# Side-chain swaps in a minibinder against Bacteroidales dihydrofolate reductase

The binder covered a surface of dihydrofolate reductase from Bacteroidales formed by the end of a helix and several neighbouring loops. This patch combined arginine and lysine side chains with methionine, proline and exposed glycine backbone.

Target sequence: MDLNIIVAAGRNGEIGREGDLIWRISSDLKRFRSLTMGHPIIMGRKTWDSLSKKPLPGRRNIVMSRNAGLDAPGAEVVDSPEAALHLTEGETPFVMGGEQIYRIFLPYATRIYLTEIDASCDDADAWLLFPPDSGQWRPEEVGEIEHTPDGIAYRYVTYEKIQTKC

Starting binder, 83 residues: ETLDEMVERLAAGGMKEPDLAFAKMLAREGKMYRRLAKESKNPRVRAAARRAAEEIERYLRSGEKSPELYEAFEELQDALDAQ

A model of the two together, with the target as the first chain:
């Protein structure tokens, strides 16, 4: 089963601050939408709460929460990674965070869509270094360096899981 | 015919998972977008929601995905993000 992680990270692995994105890059937000459109998206409750407009259109919004009775209109709520994987069998879901959700799903992931941001944030409170194990991941595609209007360099890197022949 | 009834017809006609799960999700979203098309104070959001609901209905009637369906979702997202 293919499972994708999609994430933006700073120079030191910064992925979040107070339950939200640290850098809001218009190109990256459009890329996220384009890649995920028509696919299930899996997120934690904090990430769901942070969405200003929800559910995200055209995608099965799946929220992981210990409280399976969580009121999340427009989303499907699950209380385990196994339930999320079962619910998305035959599809290619994207995991969109936060940190705990990324860590839970990383063992199942087959591809990582990384927005690599050449900046740091001292106020970050969520981290994940990429690739998480360089012995198991290889770059599939490395985009050209782009810049935000205020000069922050970033690029898109896609990692794929190294397959063992069997 | 309601959006839910269209999904039931697709299931009876042999649509299988995961396509059936996607169709069920779109029926729920279609109801939300029909409401948004009437109630939003933002004219761009109303128009985009109307288009998305129409494309959902077209998909549920035919069972065939089209680029227009995804384009409608893209525009709705743009309209929501701009408000």
């Amino acid at each position: 089963m293919d499972l994708n992680i999609i994430v933006a990270a700073g120079r030191n692995g910064e992925i979040g601050r107070e339950g939200d994105l640290i850098w809001r890059i218009s190109s990256d937000l459009k890329r996220f939408r384009s890649l995920t459109m028509g696919h299930p998206i899996i997120m934690g409750r904090k990430t769901w709460d942070s969405l200003s407009k929800k559910p995200l259109p055209g995608r099965r919004n799946i929220v992981m929460s210990r409280n399976a009775g969580l009121d999340a209109p427009g989303a499907e709520v699950v209380d385990s990674p196994e339930a999320a994987l079962h619910l998305t069998e035959g599809e290619t879901p994207f995991v969109m965070g936060g940190e705990q959700i990324y860590r839970i799903f990383l063992p199942y992931a087959t591809r990582i869509y990384l927005t690599e941001i050449d900046a740091s944030c001292d106020d970050a409170d969520a981290w994940l270094l990429f690739p998480p194990d360089s012995g198991q991941w290889r770059p599939e595609e490395v985009g050209e360096i782009e810049h935000t209007p205020d000069g922050i360099a970033y690029r898109y890197v896609t990692y794929e899981k190294i397959q063992t022949k069997c | 015919e309601t959006l839910d009834e269209m999904v039931e017809r697709l299931a009876a006609g042999g649509m299988k998972e995961p396509d059936l799960a996607f169709a069920k999700m779109l029926a729920r979203e279609g109801k939300m977008y029909r409401r948004l098309a009437k109630e939003s104070k933002n004219p761009r959001v109303r128009a985009a929601a109307r288009r998305a609901a129409e494309e959902i209905e077209r998909y549920l009637r035919s069972g065939e995905k089209s680029p227009e369906l995804y384009e409608a979702f893209e525009e709705l997202q743009d309209a929501l993000d701009a408000q």

The binder faced the target with helices 2 and 4. All structures and binding outcomes were computed from models, not measured. Each mutant was made from, and compared with, the best design up to that point, called the reference. Residues belong to the binder unless marked as the target's.

## 1. F to L at position 73

F73, in helix 4, rested against target M37 and G58. According to the prediction, swapping it for leucine made the binder better at holding the target, and the mutant became the reference. L73 kept both partners, while E29 gained contact with target P57 and M32, E74 and L76 lost interactions. The smaller side chain may have let the helices settle more favourably.

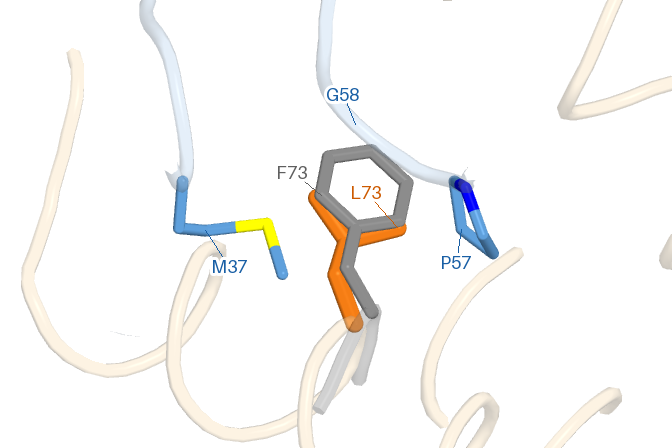
F to L at position 73, with the old side chain gray, the new one orange, and target M37, P57 and G58 blue. Each close-up shows one of several predicted models, with close polar atoms joined by dashes; some don't hold up in repeat predictions, and the text doesn't count them.

## 2. R to T at position 28

R28, in helix 2, only grazed target G74. Versus the reference, the threonine mutant was predicted to bind worse and was dropped. T28 had no lasting target contact, and its β-branched side chain may have suited the helix poorly.

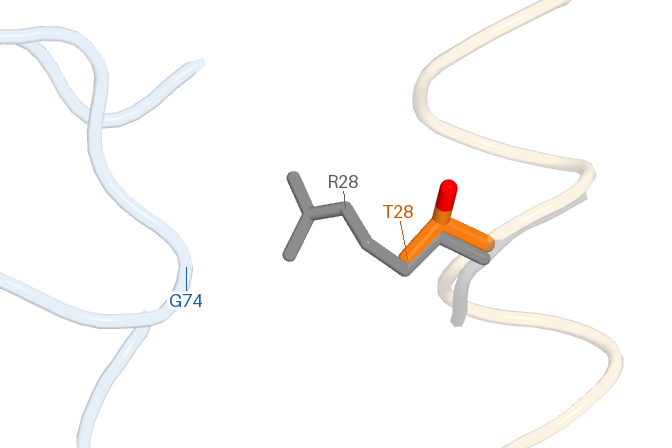
R to T at position 28, with target G74.

## 3. R to L at position 28

The same arginine, marginally in reach of target G74, was swapped for leucine. With this swap introduced, predicted binding weakened greatly, and R28 stayed. The mutant could not be placed reliably on the target. Since leucine favours helices, helix propensity could not account for both losses here, and the sparse contacts did not explain them either.

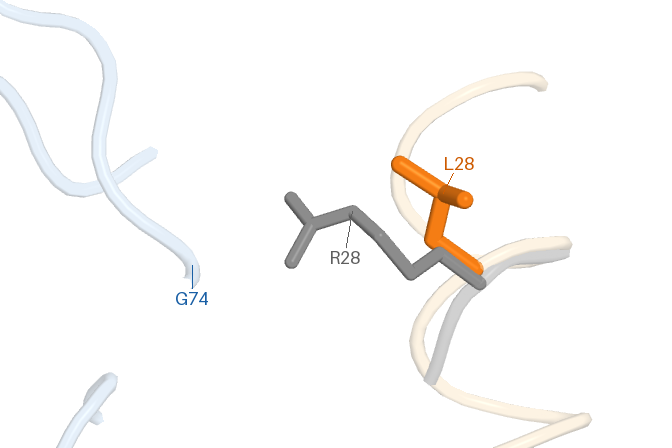
R to L at position 28, with target G74.

## 4. Q to D at position 83

The C-terminal Q83 had no persistent target contact in the reference. The predicted affinity conferred by aspartate far exceeded that of the reference, and the swap was carried forward. D83 just reached target K53, while Y70 lost contact with target G38. Attraction to the lysine plausibly helped, although so light a contact hardly explained the size of the gain.

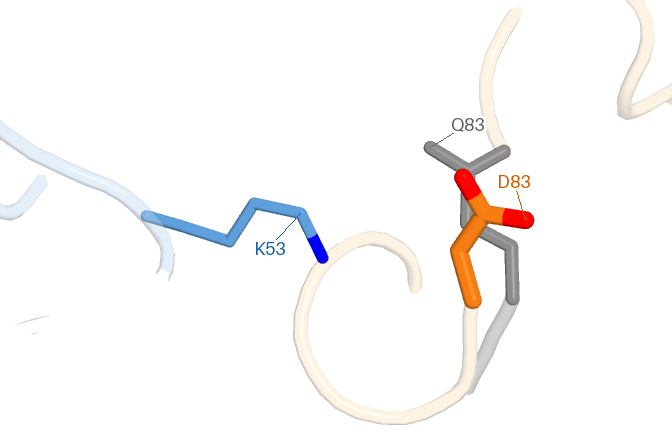
Q to D at position 83, with target K53.

## 5. D to M at position 81

D81, in helix 4, brushed target R33. Following the swap to methionine, computed affinity was about maintained, and the reference stood. M81 lay against target K53, perhaps trading a weak charge attraction for comparable nonpolar packing.

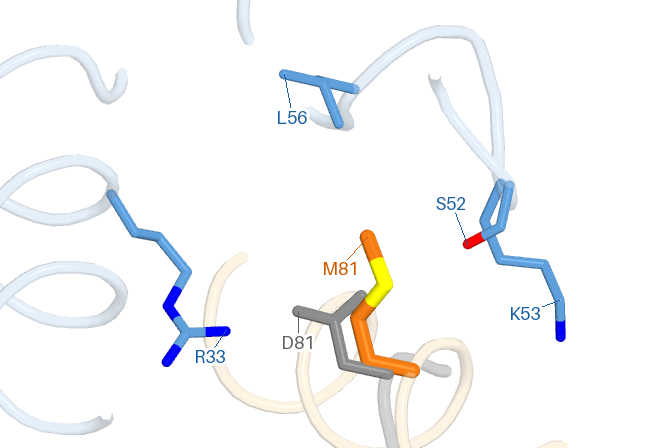
D to M at position 81, with target R33, S52, K53 and L56.

## 6. Q to E at position 77

Q77, in helix 4, sat against target R33 and P57 and hydrogen-bonded to target R59. After the swap to glutamate, the binder showed near parity with the reference in predicted affinity, so Q77 remained. E77 kept the packing and formed a salt bridge with target R59. Its similar shape probably filled the same role, with the cost of desolvating a charge offsetting the added attraction.

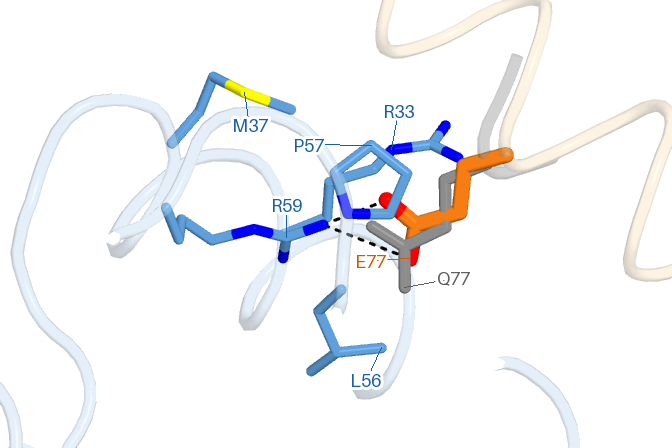
Q to E at position 77, with target R33, P57 and R59.

## 7. I to L at position 56

I56, in helix 3, made no sustained contact with the target. By the prediction, leucine left the binder about as good at holding the target, and it was not adopted. L56 likewise stayed off the interface, where a conservative swap presumably mattered little.

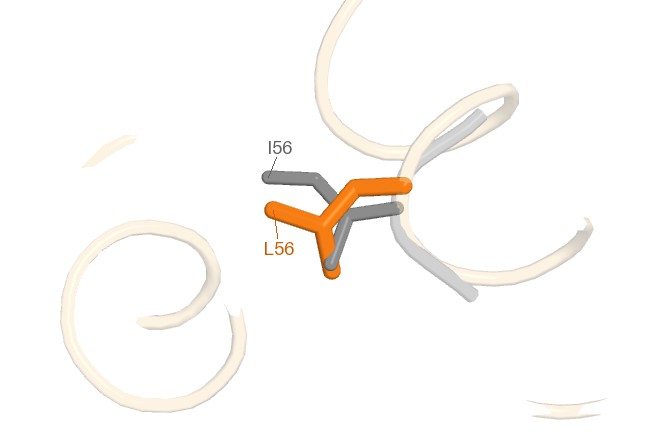
I to L at position 56, with no target residue near enough to draw.

## 8. E to L at position 29

E29, in helix 2, touched target P57 and hydrogen-bonded to the backbone of target G58. Against the reference, the leucine mutant was predicted to bind far worse and was discarded. No dependable bound arrangement emerged. Leucine's side chain cannot hydrogen-bond, so it probably deprived the loop backbone of a polar partner.

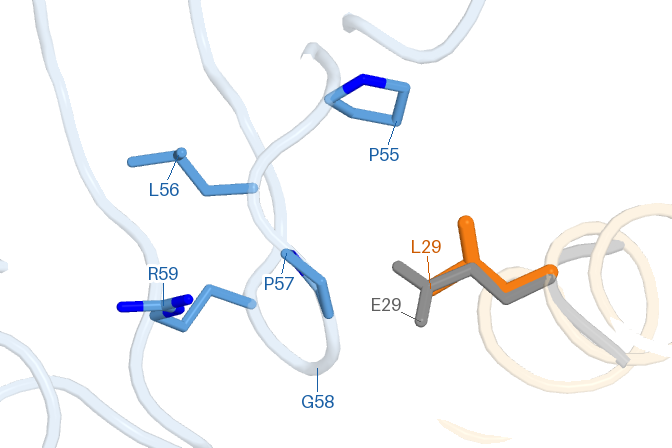
E to L at position 29, laid onto the earlier design's pose, with target P55 through R59.

## 9. Y to F at position 33

Y33, in helix 2, lightly touched target P57 and G58. With phenylalanine introduced, modelled binding stayed about the same, and tyrosine was retained. F33 still skimmed target P57, suggesting that the hydroxyl contributed little.

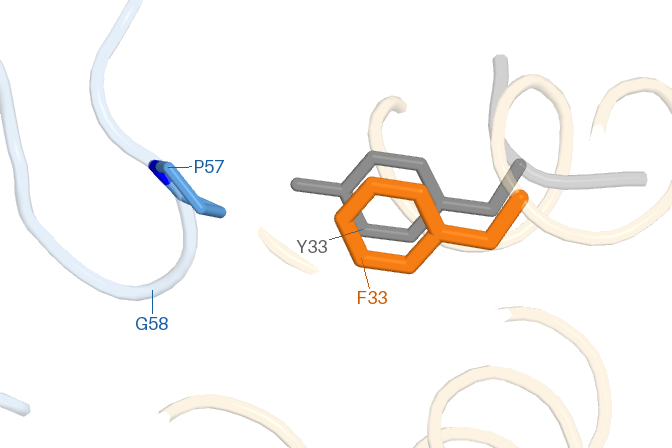
Y to F at position 33, with target P57 and G58.

## 10. D to A at position 78

D78, in helix 4, lay against target R33 and formed a salt bridge with it. The computed affinity conferred by alanine exceeded that of the reference, and this mutant took its place. A78 only grazed target R33, so the contacts did not explain the gain. Alanine's stronger helix preference may have outweighed a salt bridge, which is often worth little near solvent.

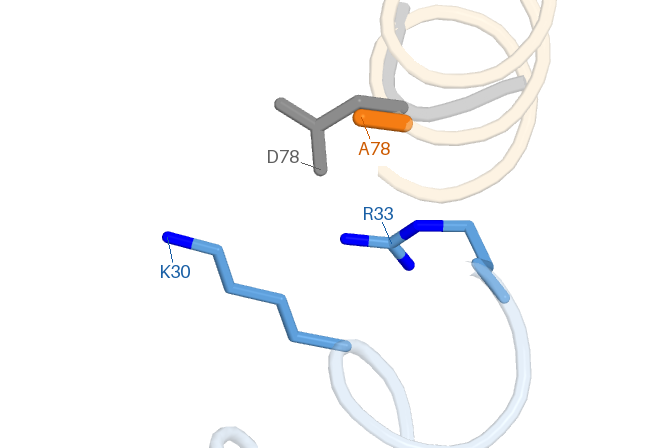
D to A at position 78, with target K30 and R33.

## 11. L to I at position 76

In the reference, L76 of helix 4 leaned on target P57. Following the swap to isoleucine, predicted affinity decreased, and leucine was kept. I76 had no stable target contact. Branching closer to the backbone probably left it unable to reach the proline ring.

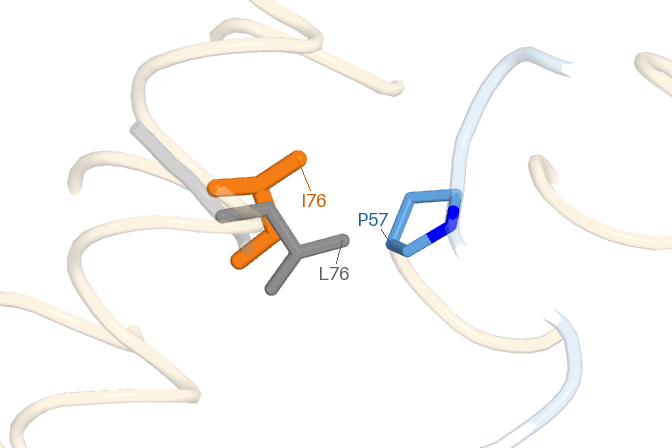
L to I at position 76, with target P57.

## 12. Q to K at position 77

Q77 still touched target R33 and P57 and hydrogen-bonded to target R59. After the swap to lysine, the binder showed a large loss in predicted affinity, leaving the reference unchanged. Its position on the target became uncertain. A positive charge beside those arginines was probably repelled, whereas glutamate's negative charge had been tolerated.

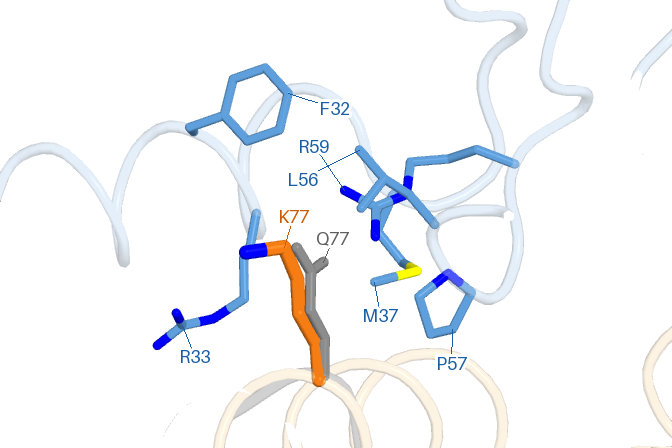
Q to K at position 77, laid onto the earlier design's pose, with target R33, P57 and R59.

## 13. E to Q at position 29

E29 met target P57 and the backbone of target G58. According to the prediction, glutamine made the binder better at holding the target, and the mutant became the reference. Q29 kept the proline contact and hydrogen-bonded to the backbone of both target L56 and G58. Y33 also settled against target P57, and D83 formed a salt bridge with target K53. An amide both donates and accepts hydrogen bonds, which likely matched this loop better than a carboxylate or leucine could.

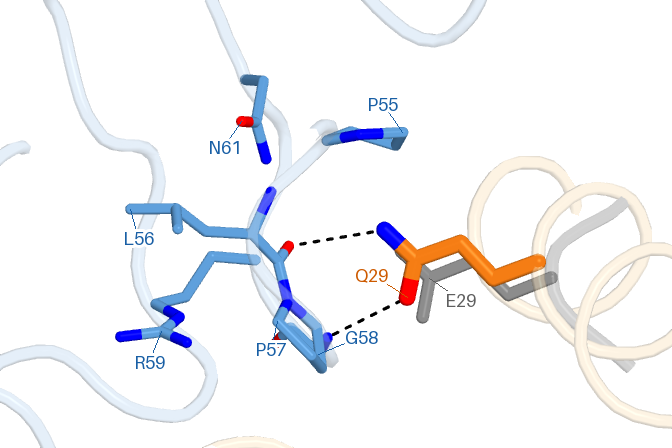
E to Q at position 29, with target L56, P57 and G58.

## 14. F to Y at position 22

F22, in helix 2, covered target G38. Versus the reference, the tyrosine mutant was predicted to bind about equally well and was not taken forward. Y22 kept that contact and reached target G58, hydrogen-bonding to its backbone. The new bond may only have repaid the cost of displacing water.

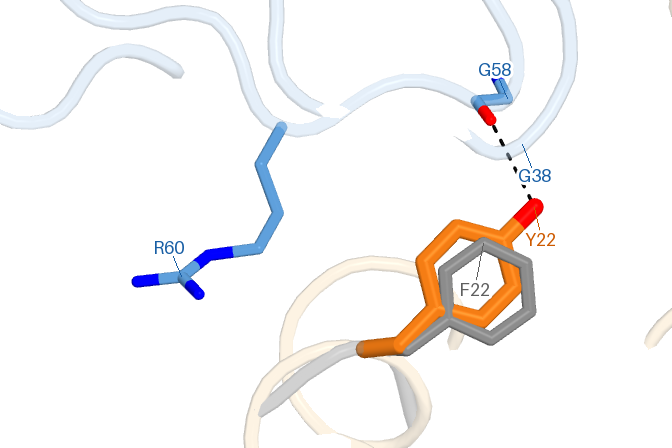
F to Y at position 22, with target G38, G58 and R60.

## 15. L to Y at position 76

L76, resting on target P57, was swapped for tyrosine. With this swap introduced, modelled binding weakened sharply, and the reference stood. Y76 still touched the proline, but M32 lost contact with target P55, as did Y33 with target P57. The bulky ring may have pushed helix 2 off this loop, despite contacts gained by P18 and E74.

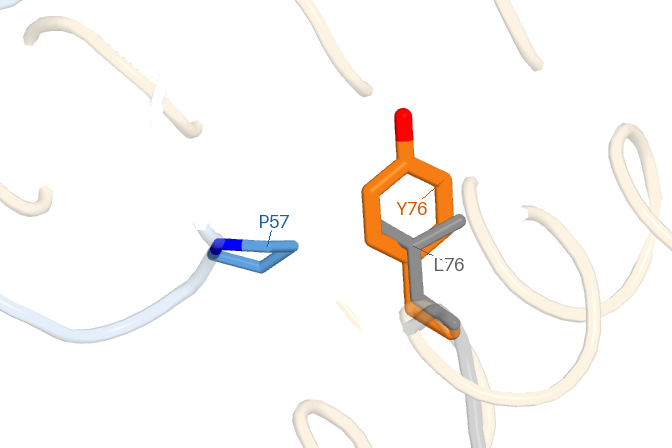
L to Y at position 76, with target P57.

## 16. Q to W at position 77

Q77, the partner of target R33, P57 and R59, was swapped for tryptophan. The predicted affinity trailed far behind that of the reference, and the swap was dropped. W77 additionally touched target F32 and L56 but made no hydrogen bond to target R59. E74 lost its hydrogen bond to target S34 and its contact with target M37, and L76 left target P57. The indole apparently gained surface by displacing its neighbours.

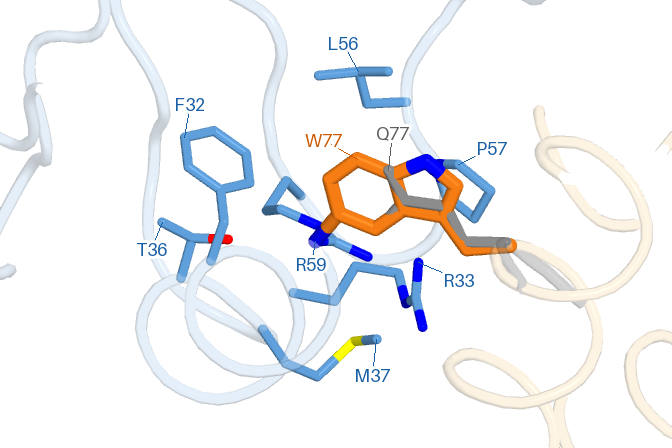
Q to W at position 77, with target F32, R33, L56, P57 and R59.

## The resulting design and the target's preferences

The best design overall was mutant 13, carrying F to L at position 73, Q to D at position 83, D to A at position 78 and E to Q at position 29. It was predicted to bind far better than the start, with a confidently modelled interface.

Final sequence: ETLDEMVERLAAGGMKEPDLAFAKMLARQGKMYRRLAKESKNPRVRAAARRAAEEIERYLRSGEKSPELYEALEELQAALDAD

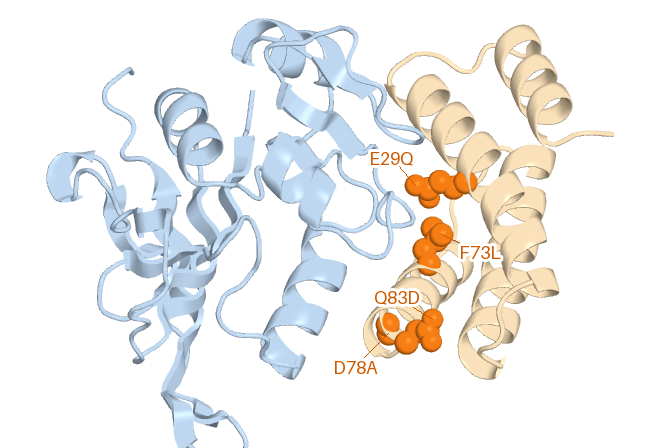
The whole final complex, with the target pale blue, the binder pale orange and side chains that differ from the start as orange spheres.

The predictions favoured a binder fitted closely around the target loop from P55 to R60. Position 29 did best with an amide that paired with the loop backbone. Position 77 suited glutamine or glutamate, either of which could engage target R59. Leucine was preferred at position 73, against target M37 and G58, and at position 76, against target P57. F22, M25, M32 and Y33 supplied surrounding packing, and either phenylalanine or tyrosine served at positions 22 and 33. At the rim, the predictions favoured aspartate at position 83 near target K53, alanine at 78 and arginine at 28.

They disfavoured leucine at position 29, a positive charge or a large ring at 77, β-branching or aromatic bulk at 76, and threonine or leucine at 28. An added contact, hydrogen bond or salt bridge did not by itself ensure higher predicted affinity.